The target was the bacterial addiction module toxin RelE.

Target sequence: MQVVYSQTSAKQLKKLPKNTQVKTLQIINKLKQNPLSGKPLQGGFKHLRSLRIWPYRIVYLFNSNNQTIFINVIQHRKDVYK

Starting antibody Fv (heavy chain, HC; light chain, LC; each numbered sequentially): VH: QVQLLESGAVLARPGTSVKISCKASGFTYTYNSSHWVKQRPGQGLEWIGGNDTDDGDVMYDPKFQGRVTITADTSTSTVFMELSSLRSEDTAVYYCARSVLPLHFYWGQGTLVTVSS VL: DIQMTQSPSSLSASVGDRVTITCKASQDILNGVSWYQQKPEKAPKSLIYYYSYLLDGVPSRFSGSGSGTDYTLTISSLQPEDFATYYCLQLYSTPYTFGGGTKVEIK

In silico complex, binder last:
């Protein structure tokens, strides 16, 4: 199982607080074992999934053909922020 | 529904500057970046540069170095591109684009810039 | 910088033909390619993201495939409305770069 970061998600990961970086990497490692554990996204992004790491979420895509988890963004939810 | 509306066509003289605006509507907040793409008559698409709308980080293609400035006004959901020292080869359609979840672009209608000597 | 070499630059085909358009990247882009259709005097329209995933509303006759440096857009049965120019775009690393385009002419 391979993990690939978008340029955006790599930048976002480095900007997270260190404790959150560690938690994020731990959750991504667990995702390798259960790549379908995230909830499917709605609204035209049906192939993407998300996992929450409060107050952030990881948006990712699992490609079973090449056994790759593509980390798209690691973002702070605007609704959660307020 | 995402909509990008660019400012109107421009006729400019060589050596002057042009500033194009692009207003977005219909975005639910999610990470996105804005981009500018050039297309000369009868030719292909060329990425000029873009910015991250969250932190204002800006990247340019080296071919446009020193002549292009990309800025944003988050309060109006508007991004701008200014191109200086205009030449005849800058005659082109300039598209603004927004990426959502850095996967693909939503496109504006294009702004024709004509540089005539 | 990553070069995207798109081929052919133009082609003529009949309605019902299978059309294949290729893009070759100068380095591995890890499936970070998208495909666009542009009709004359119109803005480009997104067809495919992350090398193979169709956007909603794109007809199923369009498909994308590839890996590493080699990527393909296929139209399984060409229709009259598919007359257009097609572009690949790598979104792996800045500066982002387009292929040179493929003009599809329908007889």
């Amino acid at each position: 199982m391979q993990v690939v970061y978008s340029q955006t998600s790599a930048k976002q990961l480095k900007k997270l607080p260190k404790n959150t970086q560690v938690k994020t990497l731990q959750i991504i490692n667990k995702l390798k074992q259960n790549p379908l554990s995230g909830k499917p996204l709605q609204g035209g992004f049906k192939h993407l999934r998300s996992l929450r790491i409060w107050p952030y979420r990881i948006v990712y895509l699992f490609n079973s053909n090449n056994q790759t988890i593509f980390i798209n963004v690691i973002q702070h939810r605007k609704d959660v922020y307020k | 529904q995402v909509q990008l509306l660019e400012s109107g066509a421009v006729l400019a003289r060589p050596g002057t500057s042009v500033k194009i605006s692009c207003k977005a509507s219909g975005f639910t907040y999610t990470y996105n970046s804005s981009h500018w793409v050039k297309q000369r008559p009868g030719q292909g698409l060329e990425w000029i540069g873009g910015n991250d709308t969250d932190d204002g980080d800006v990247m340019y293609d080296p071919k446009f170095q020193g002549r292009v400035t990309i800025t944003a006004d988050t309060s109006t959901s508007t991004v701008f591109m200014e191109l200086s020292s205009l030449r005849s080869e800058d005659t082109a359609v300039y598209y603004c684009a927004r990426s959502v979840l850095p996967l693909h672009f939503y496109w504006g209608q294009g702004t024709l810039v004509t540089v005539s000597s | 910088d990553i070069q995207m070499t798109q081929s052919p630059s133009s082609l003529s085909a009949s309605v019902g033909d299978r059309v294949t358009i290729t893009c070759k990247a100068s380095q591995d882009i890890l499936n970070g390619v998208s495909w666009y259709q542009q009709k004359p005097e119109k803005a480009p329209k997104s067809l495919i993201y992350y090398y193979s995933y169709l956007l909603d509303g794109v007809p199923s006759r369009f498909s994308g495939s590839g890996s590493g440096t080699d990527y393909t857009l296929t139209i399984s049965s060409l229709q009259p409305e598919d007359f257009a120019t097609y572009y690949c775009l790598q979104l792996y690393s800045t500066p982002y770069t387009f292929g040179g385009g493929t003009k599809v002419e329908i007889k």

All structures and binding effects were computed from modelled interfaces, not measured.

## Candidate 1

LC Tyr96→Gln replaced a CDR-L3 residue that grazed the target's Gln7. The mutation was predicted to improve binding and entered the working design. The glutamine also only grazed Gln7, but HC Leu101 gained contact with Val59 and HC Leu103 with Phe45, while contacts with Val73 and Asn72 were lost. The benefit may have come indirectly, through resettling of CDR-H3.

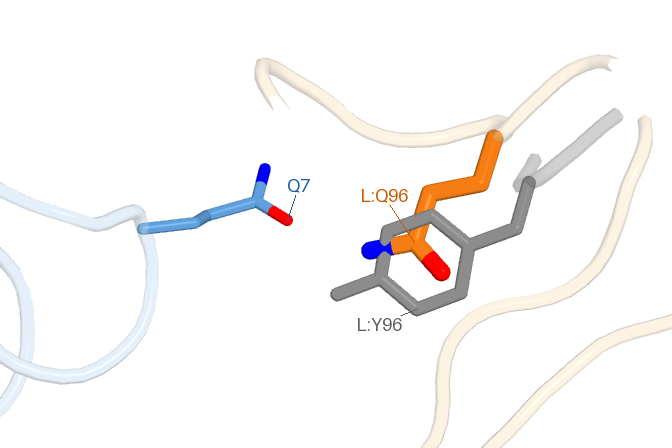
LC Tyr96→Gln near Gln7, with the old side chain gray, the new one orange and target residues blue. Dashes in these pictures mark polar contacts in a single prediction; the text goes by what most predictions agree on, which may be fewer bonds.

## Candidate 2

HC Pro102→Val (CDR-H3) and LC Leu30→Tyr (CDR-L1) changed residues resting against the target's Thr8 and Val4, respectively. The modelled interface bound about as well, and neither was kept. Both replacements retained those contacts, suggesting some tolerance, although LC Tyr53 lost its hydrogen bond to Asn63.

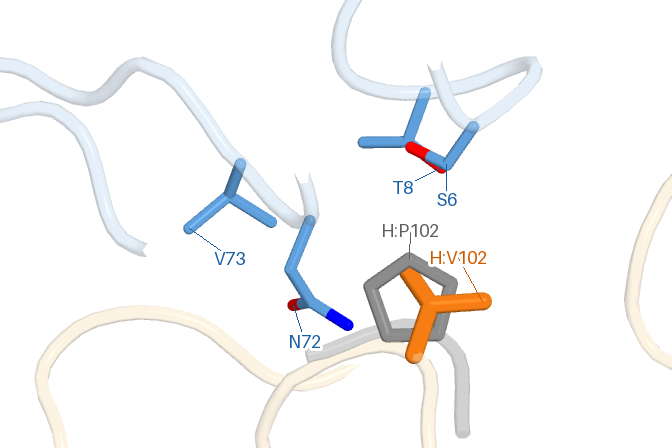
HC Pro102→Val with target Ser6, Thr8, Asn72 and Val73.

## Candidate 3

HC Leu103→Ile altered a CDR-H3 contact with the target's Phe45. The predicted call was worse. Isoleucine only brushed Leu48, Phe70 and Asn72, and HC Leu101 lost its Val59 contact and backbone hydrogen bond to Asn72. Branching nearer the backbone probably fitted less well, despite contacts gained elsewhere.

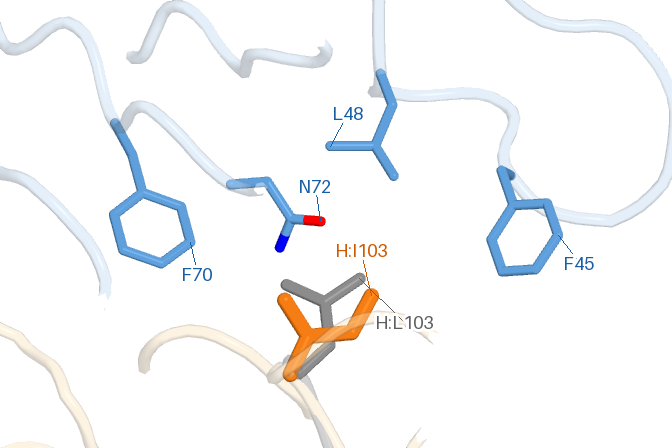
HC Leu103→Ile with target Phe45, Leu48, Phe70 and Asn72.

## Candidate 4

LC Tyr49→Pro changed a framework residue lightly touching the target's His47 and Leu61, and LC Tyr51→Phe a CDR-L2 residue hydrogen-bonded to Asn63. In the model, this variant looked like a far worse binder than the working design. It could not be placed reliably. Backbone strain from proline or loss of the LC Tyr51 hydroxyl could have been responsible.

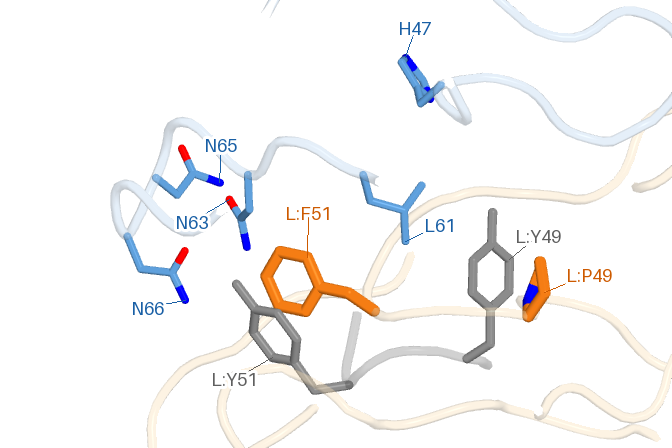
LC Tyr49→Pro and Tyr51→Phe with target His47, Leu61, Asn63, Asn65 and Asn66.

## Candidate 5

HC Asp52→Pro (CDR-H2) replaced a salt-bridge partner of the target's Lys11, and LC Tyr51→Leu a hydrogen-bond partner of Asn63. Together they were predicted to impair binding. No dependable binding mode emerged. Neither new side chain could supply the original polar interaction, but their effects were not separated.

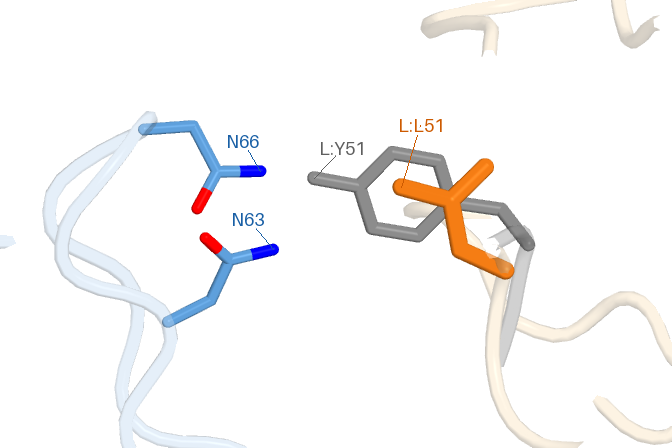
LC Tyr51→Leu with target Asn63 and Asn66.

## Candidate 6

HC Tyr31→Phe (CDR-H1) was paired with LC Tyr53→Trp (CDR-L2). The first tyrosine skimmed the target's Gln12 and Gln75; the second lay against His47 and Leu61 and hydrogen-bonded to Asn63. The computed interface bound far worse. Its geometry was uncertain, and either the lost hydroxyls or tryptophan's bulk may have mattered.

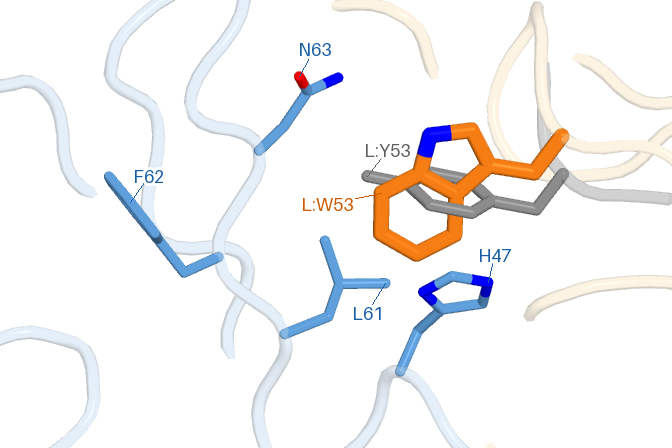
LC Tyr53→Trp with target His47, Leu61, Phe62 and Asn63.

## Candidate 7

HC Leu101→Met changed a CDR-H3 residue that contacted the target's Phe45, Val59 and Val73 and made a backbone hydrogen bond to Asn72. Alongside it, LC Tyr53→Thr replaced the ring beside His47, Leu61 and Asn63. The prediction was far worse, with no reliable placement. Threonine was probably too short to stand in for tyrosine, though methionine's share remained unknown.

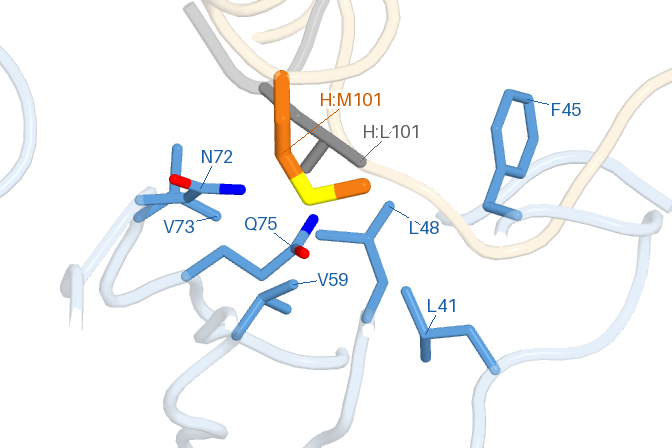
HC Leu101→Met with target Leu41, Phe45, Leu48, Val59, Asn72, Val73 and Gln75.

## Candidate 8

LC Tyr53→Glu, alone, changed the same contact with the target's His47, Leu61 and Asn63. The variant looked like a far worse predicted binder. The complex was poorly defined, plausibly because a flexible, charged side chain could not replace a ring over the nonpolar Leu61.

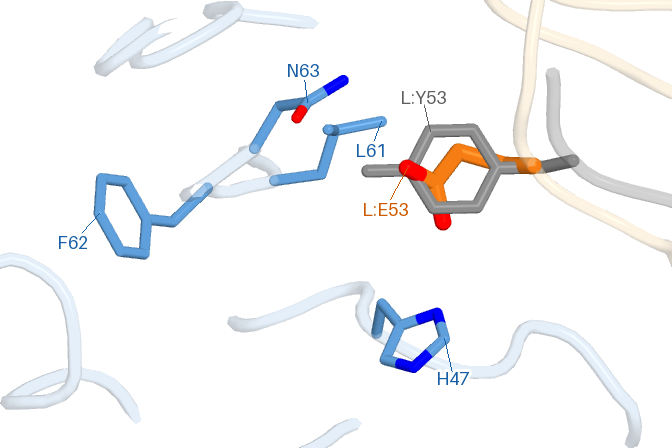
LC Tyr53→Glu with target His47, Leu61, Phe62 and Asn63.

## Candidate 9

HC Tyr31→Asp replaced the CDR-H1 ring that skimmed the target's Gln12 and Gln75. It was predicted to impair binding severely, and no trustworthy arrangement was found. Such light contacts did not explain the loss; the ring may have supported the loop's shape.

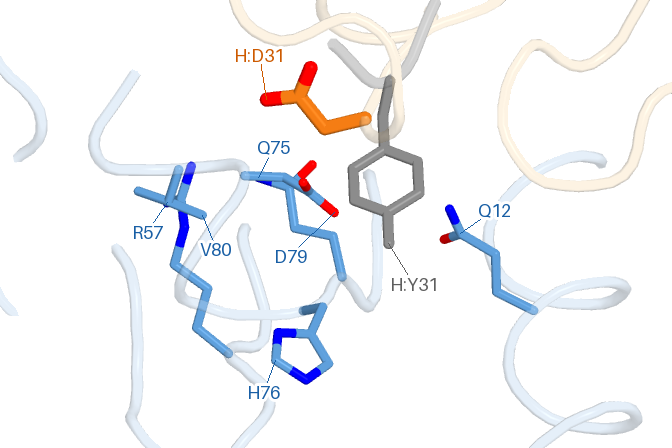
HC Tyr31→Asp with target Gln12, Arg57, Gln75, His76, Asp79 and Val80.

## Candidate 10

HC Leu101→Tyr enlarged the residue facing the target's Phe45, Val59 and Val73. The modelled interface bound better, and the mutation joined the working design. Tyrosine kept those contacts and the backbone hydrogen bond to Asn72, reached Leu41 and Leu48, and hydrogen-bonded to Arg57. Its ring likely filled the hydrophobic patch more fully, with the hydroxyl suiting the polar edge.

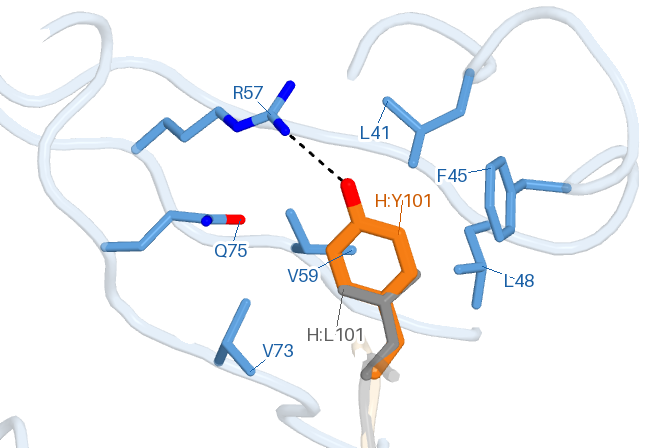
HC Leu101→Tyr with target Leu41, Phe45, Leu48, Arg57, Val59, Val73 and Gln75.

## Candidate 11

HC Asp57→Glu lengthened a CDR-H2 residue salt-bridged to the target's Lys11, and LC Gly32→Val added a side chain at a CDR-L1 position without steady target contact. The predicted call was better, and both were carried forward. Glutamate kept the salt bridge and valine met Phe70. LC Asn31 and LC Tyr50 gained hydrogen bonds to Asn66, and HC Pro102 gained contact with Thr8. Added nonpolar burial may have helped, but neither mutation was tested alone.

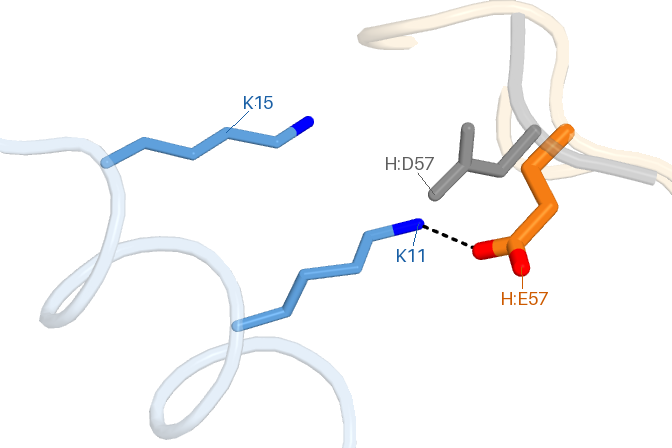
HC Asp57→Glu with target Lys11 and Lys15.

## Candidate 12

HC Pro102→His replaced the residue resting against the target's Thr8. By prediction, it looked like a worse binder than the working design. Histidine contacted Ser6 and hydrogen-bonded to Thr8, but neighboring HC Tyr101 lost its packing against Asn72. Given the earlier tolerance of valine, the position seemed to prefer a compact, nonpolar residue.

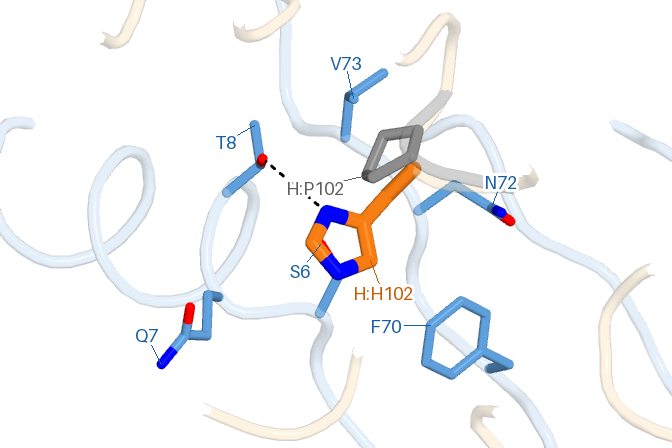
HC Pro102→His with target Ser6, Gln7, Thr8, Phe70, Asn72 and Val73.

## Candidate 13

HC Tyr31→Phe was combined with LC Tyr53→Glu. The former tyrosine now grazed the target's Lys82, while the latter covered His47, Leu61 and Asn63. The pair was predicted to impair binding greatly. Phenylalanine made no steady contact, glutamate kept only the Asn63 hydrogen bond, and the bonds to Asn66 disappeared. Glutamate's earlier result suggested that it could account for the loss by itself.

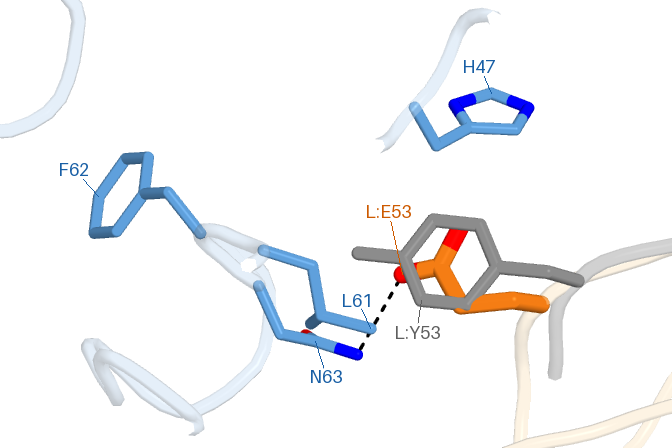
LC Tyr53→Glu with target His47, Leu61, Phe62 and Asn63.

## Candidate 14

LC Tyr50→Gln changed a CDR-L2 residue that lay against the target's Leu61, Asn63 and Phe70 and hydrogen-bonded to Asn66. The computed interface bound worse. Glutamine retained only Leu61 and Phe70, and LC Asn31 also lost its bond to Asn66. The side chain apparently lacked tyrosine's breadth and reach.

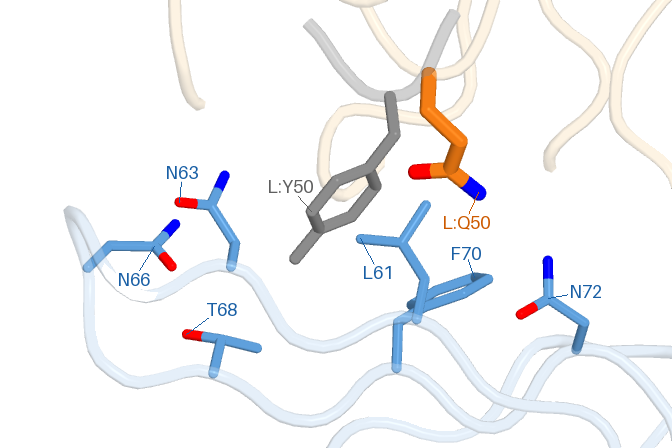
LC Tyr50→Gln with target Leu61, Asn63, Asn66, Thr68, Phe70 and Asn72.

## Candidate 15

LC Ser93→His altered a CDR-L3 residue at the fringe of the target's Gln7. The prediction was essentially no difference, and the working design stood. Histidine touched Gln7 just as lightly, consistent with a peripheral position, although HC Pro102 lost contact with Thr8.

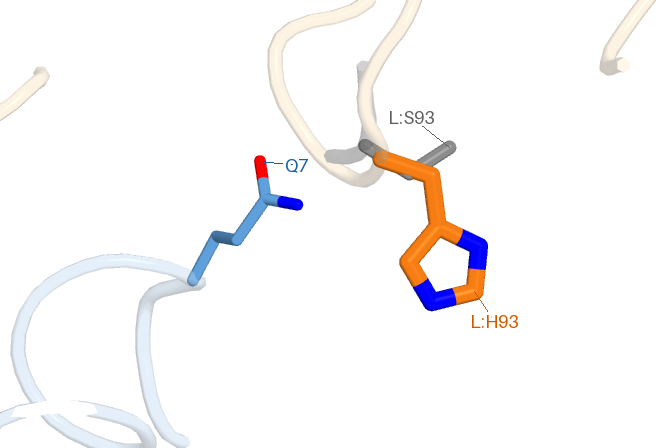
LC Ser93→His with target Gln7.

## Candidate 16

LC Tyr53→Glu was introduced alone into the updated working design, where the tyrosine covered the target's His47, Leu61 and Asn63. It again looked like a far worse predicted binder. Glutamate contacted and hydrogen-bonded to His47 but left Leu61 and Asn63, and the Asn66 bonds were lost. A new polar contact apparently could not compensate for the ring.

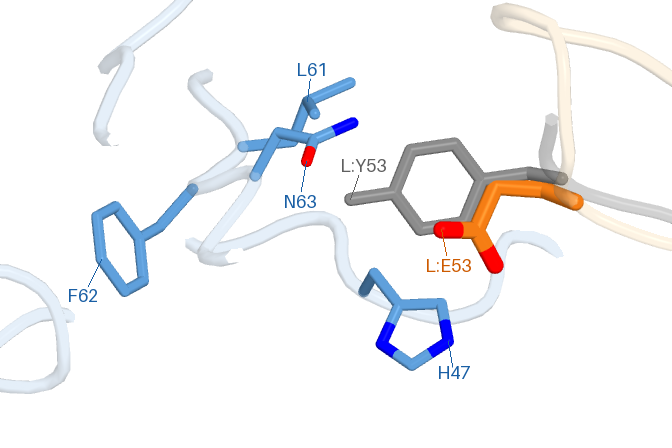
LC Tyr53→Glu with target His47, Leu61, Phe62 and Asn63.

## Candidate 17

LC Tyr50→Met replaced the ring spanning the target's Leu61, Asn63, Phe70 and Asn66. It was predicted to impair binding. Like glutamine, methionine kept Leu61 and Phe70 but lost both asparagines, and LC Asn31 released Asn66. Hydrophobicity alone seemed insufficient without a rigid ring and well-placed hydroxyl.

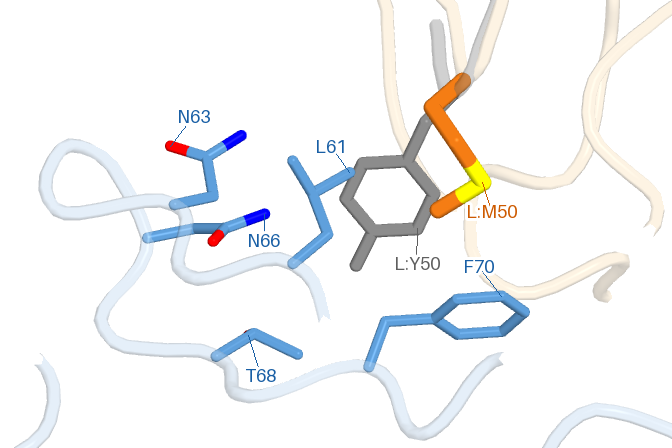
LC Tyr50→Met with target Leu61, Asn63, Asn66, Thr68 and Phe70.

## Final design

Candidate 11 was the best overall, carrying LC Tyr96→Gln, HC Leu101→Tyr, HC Asp57→Glu and LC Gly32→Val. It was predicted to bind far better than the starting design, with a confidently modelled interface.

Final sequence: VH: QVQLLESGAVLARPGTSVKISCKASGFTYTYNSSHWVKQRPGQGLEWIGGNDTDDGEVMYDPKFQGRVTITADTSTSTVFMELSSLRSEDTAVYYCARSVYPLHFYWGQGTLVTVSS VL: DIQMTQSPSSLSASVGDRVTITCKASQDILNVVSWYQQKPEKAPKSLIYYYSYLLDGVPSRFSGSGSGTDYTLTISSLQPEDFATYYCLQLYSTPQTFGGGTKVEIK

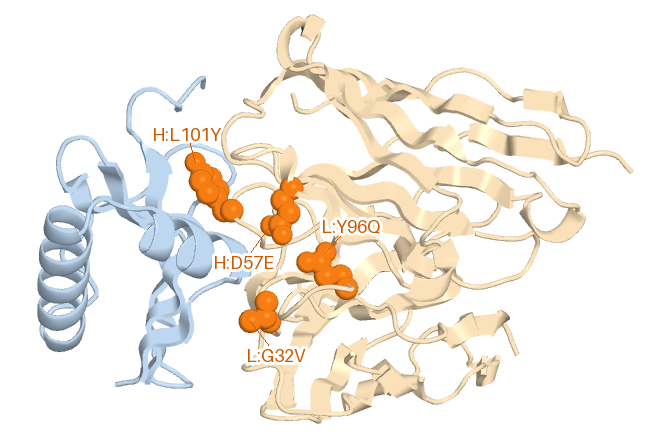
The final complex, with the target pale blue, the binder pale orange and side chains differing from the start as orange spheres.

The predictions favored tyrosine at HC 101, filling the target's Leu41, Phe45, Leu48, Val59 and Val73 patch and reaching Arg57. Beside it, they preferred a compact residue at HC 102 and leucine at HC 103. They also favored tyrosines at LC 50 and LC 53, which covered the strand around Leu61 while hydrogen-bonding to Asn66 and Asn63, with LC Tyr51 also engaging Asn63. Acidic side chains at HC 52, 55 and 57 complemented Lys11 and Lys15 on the target's helix, and LC Val32 met Phe70, though these were not tested individually. Glutamine was preferred over tyrosine at LC 96.

The predictions disfavored trading the rings at LC 50, LC 53 or HC 31 for flexible or acidic side chains, as well as histidine at HC 102 and isoleucine at HC 103. Prolines at LC 49 and HC 52 also fared poorly, although only in paired mutations.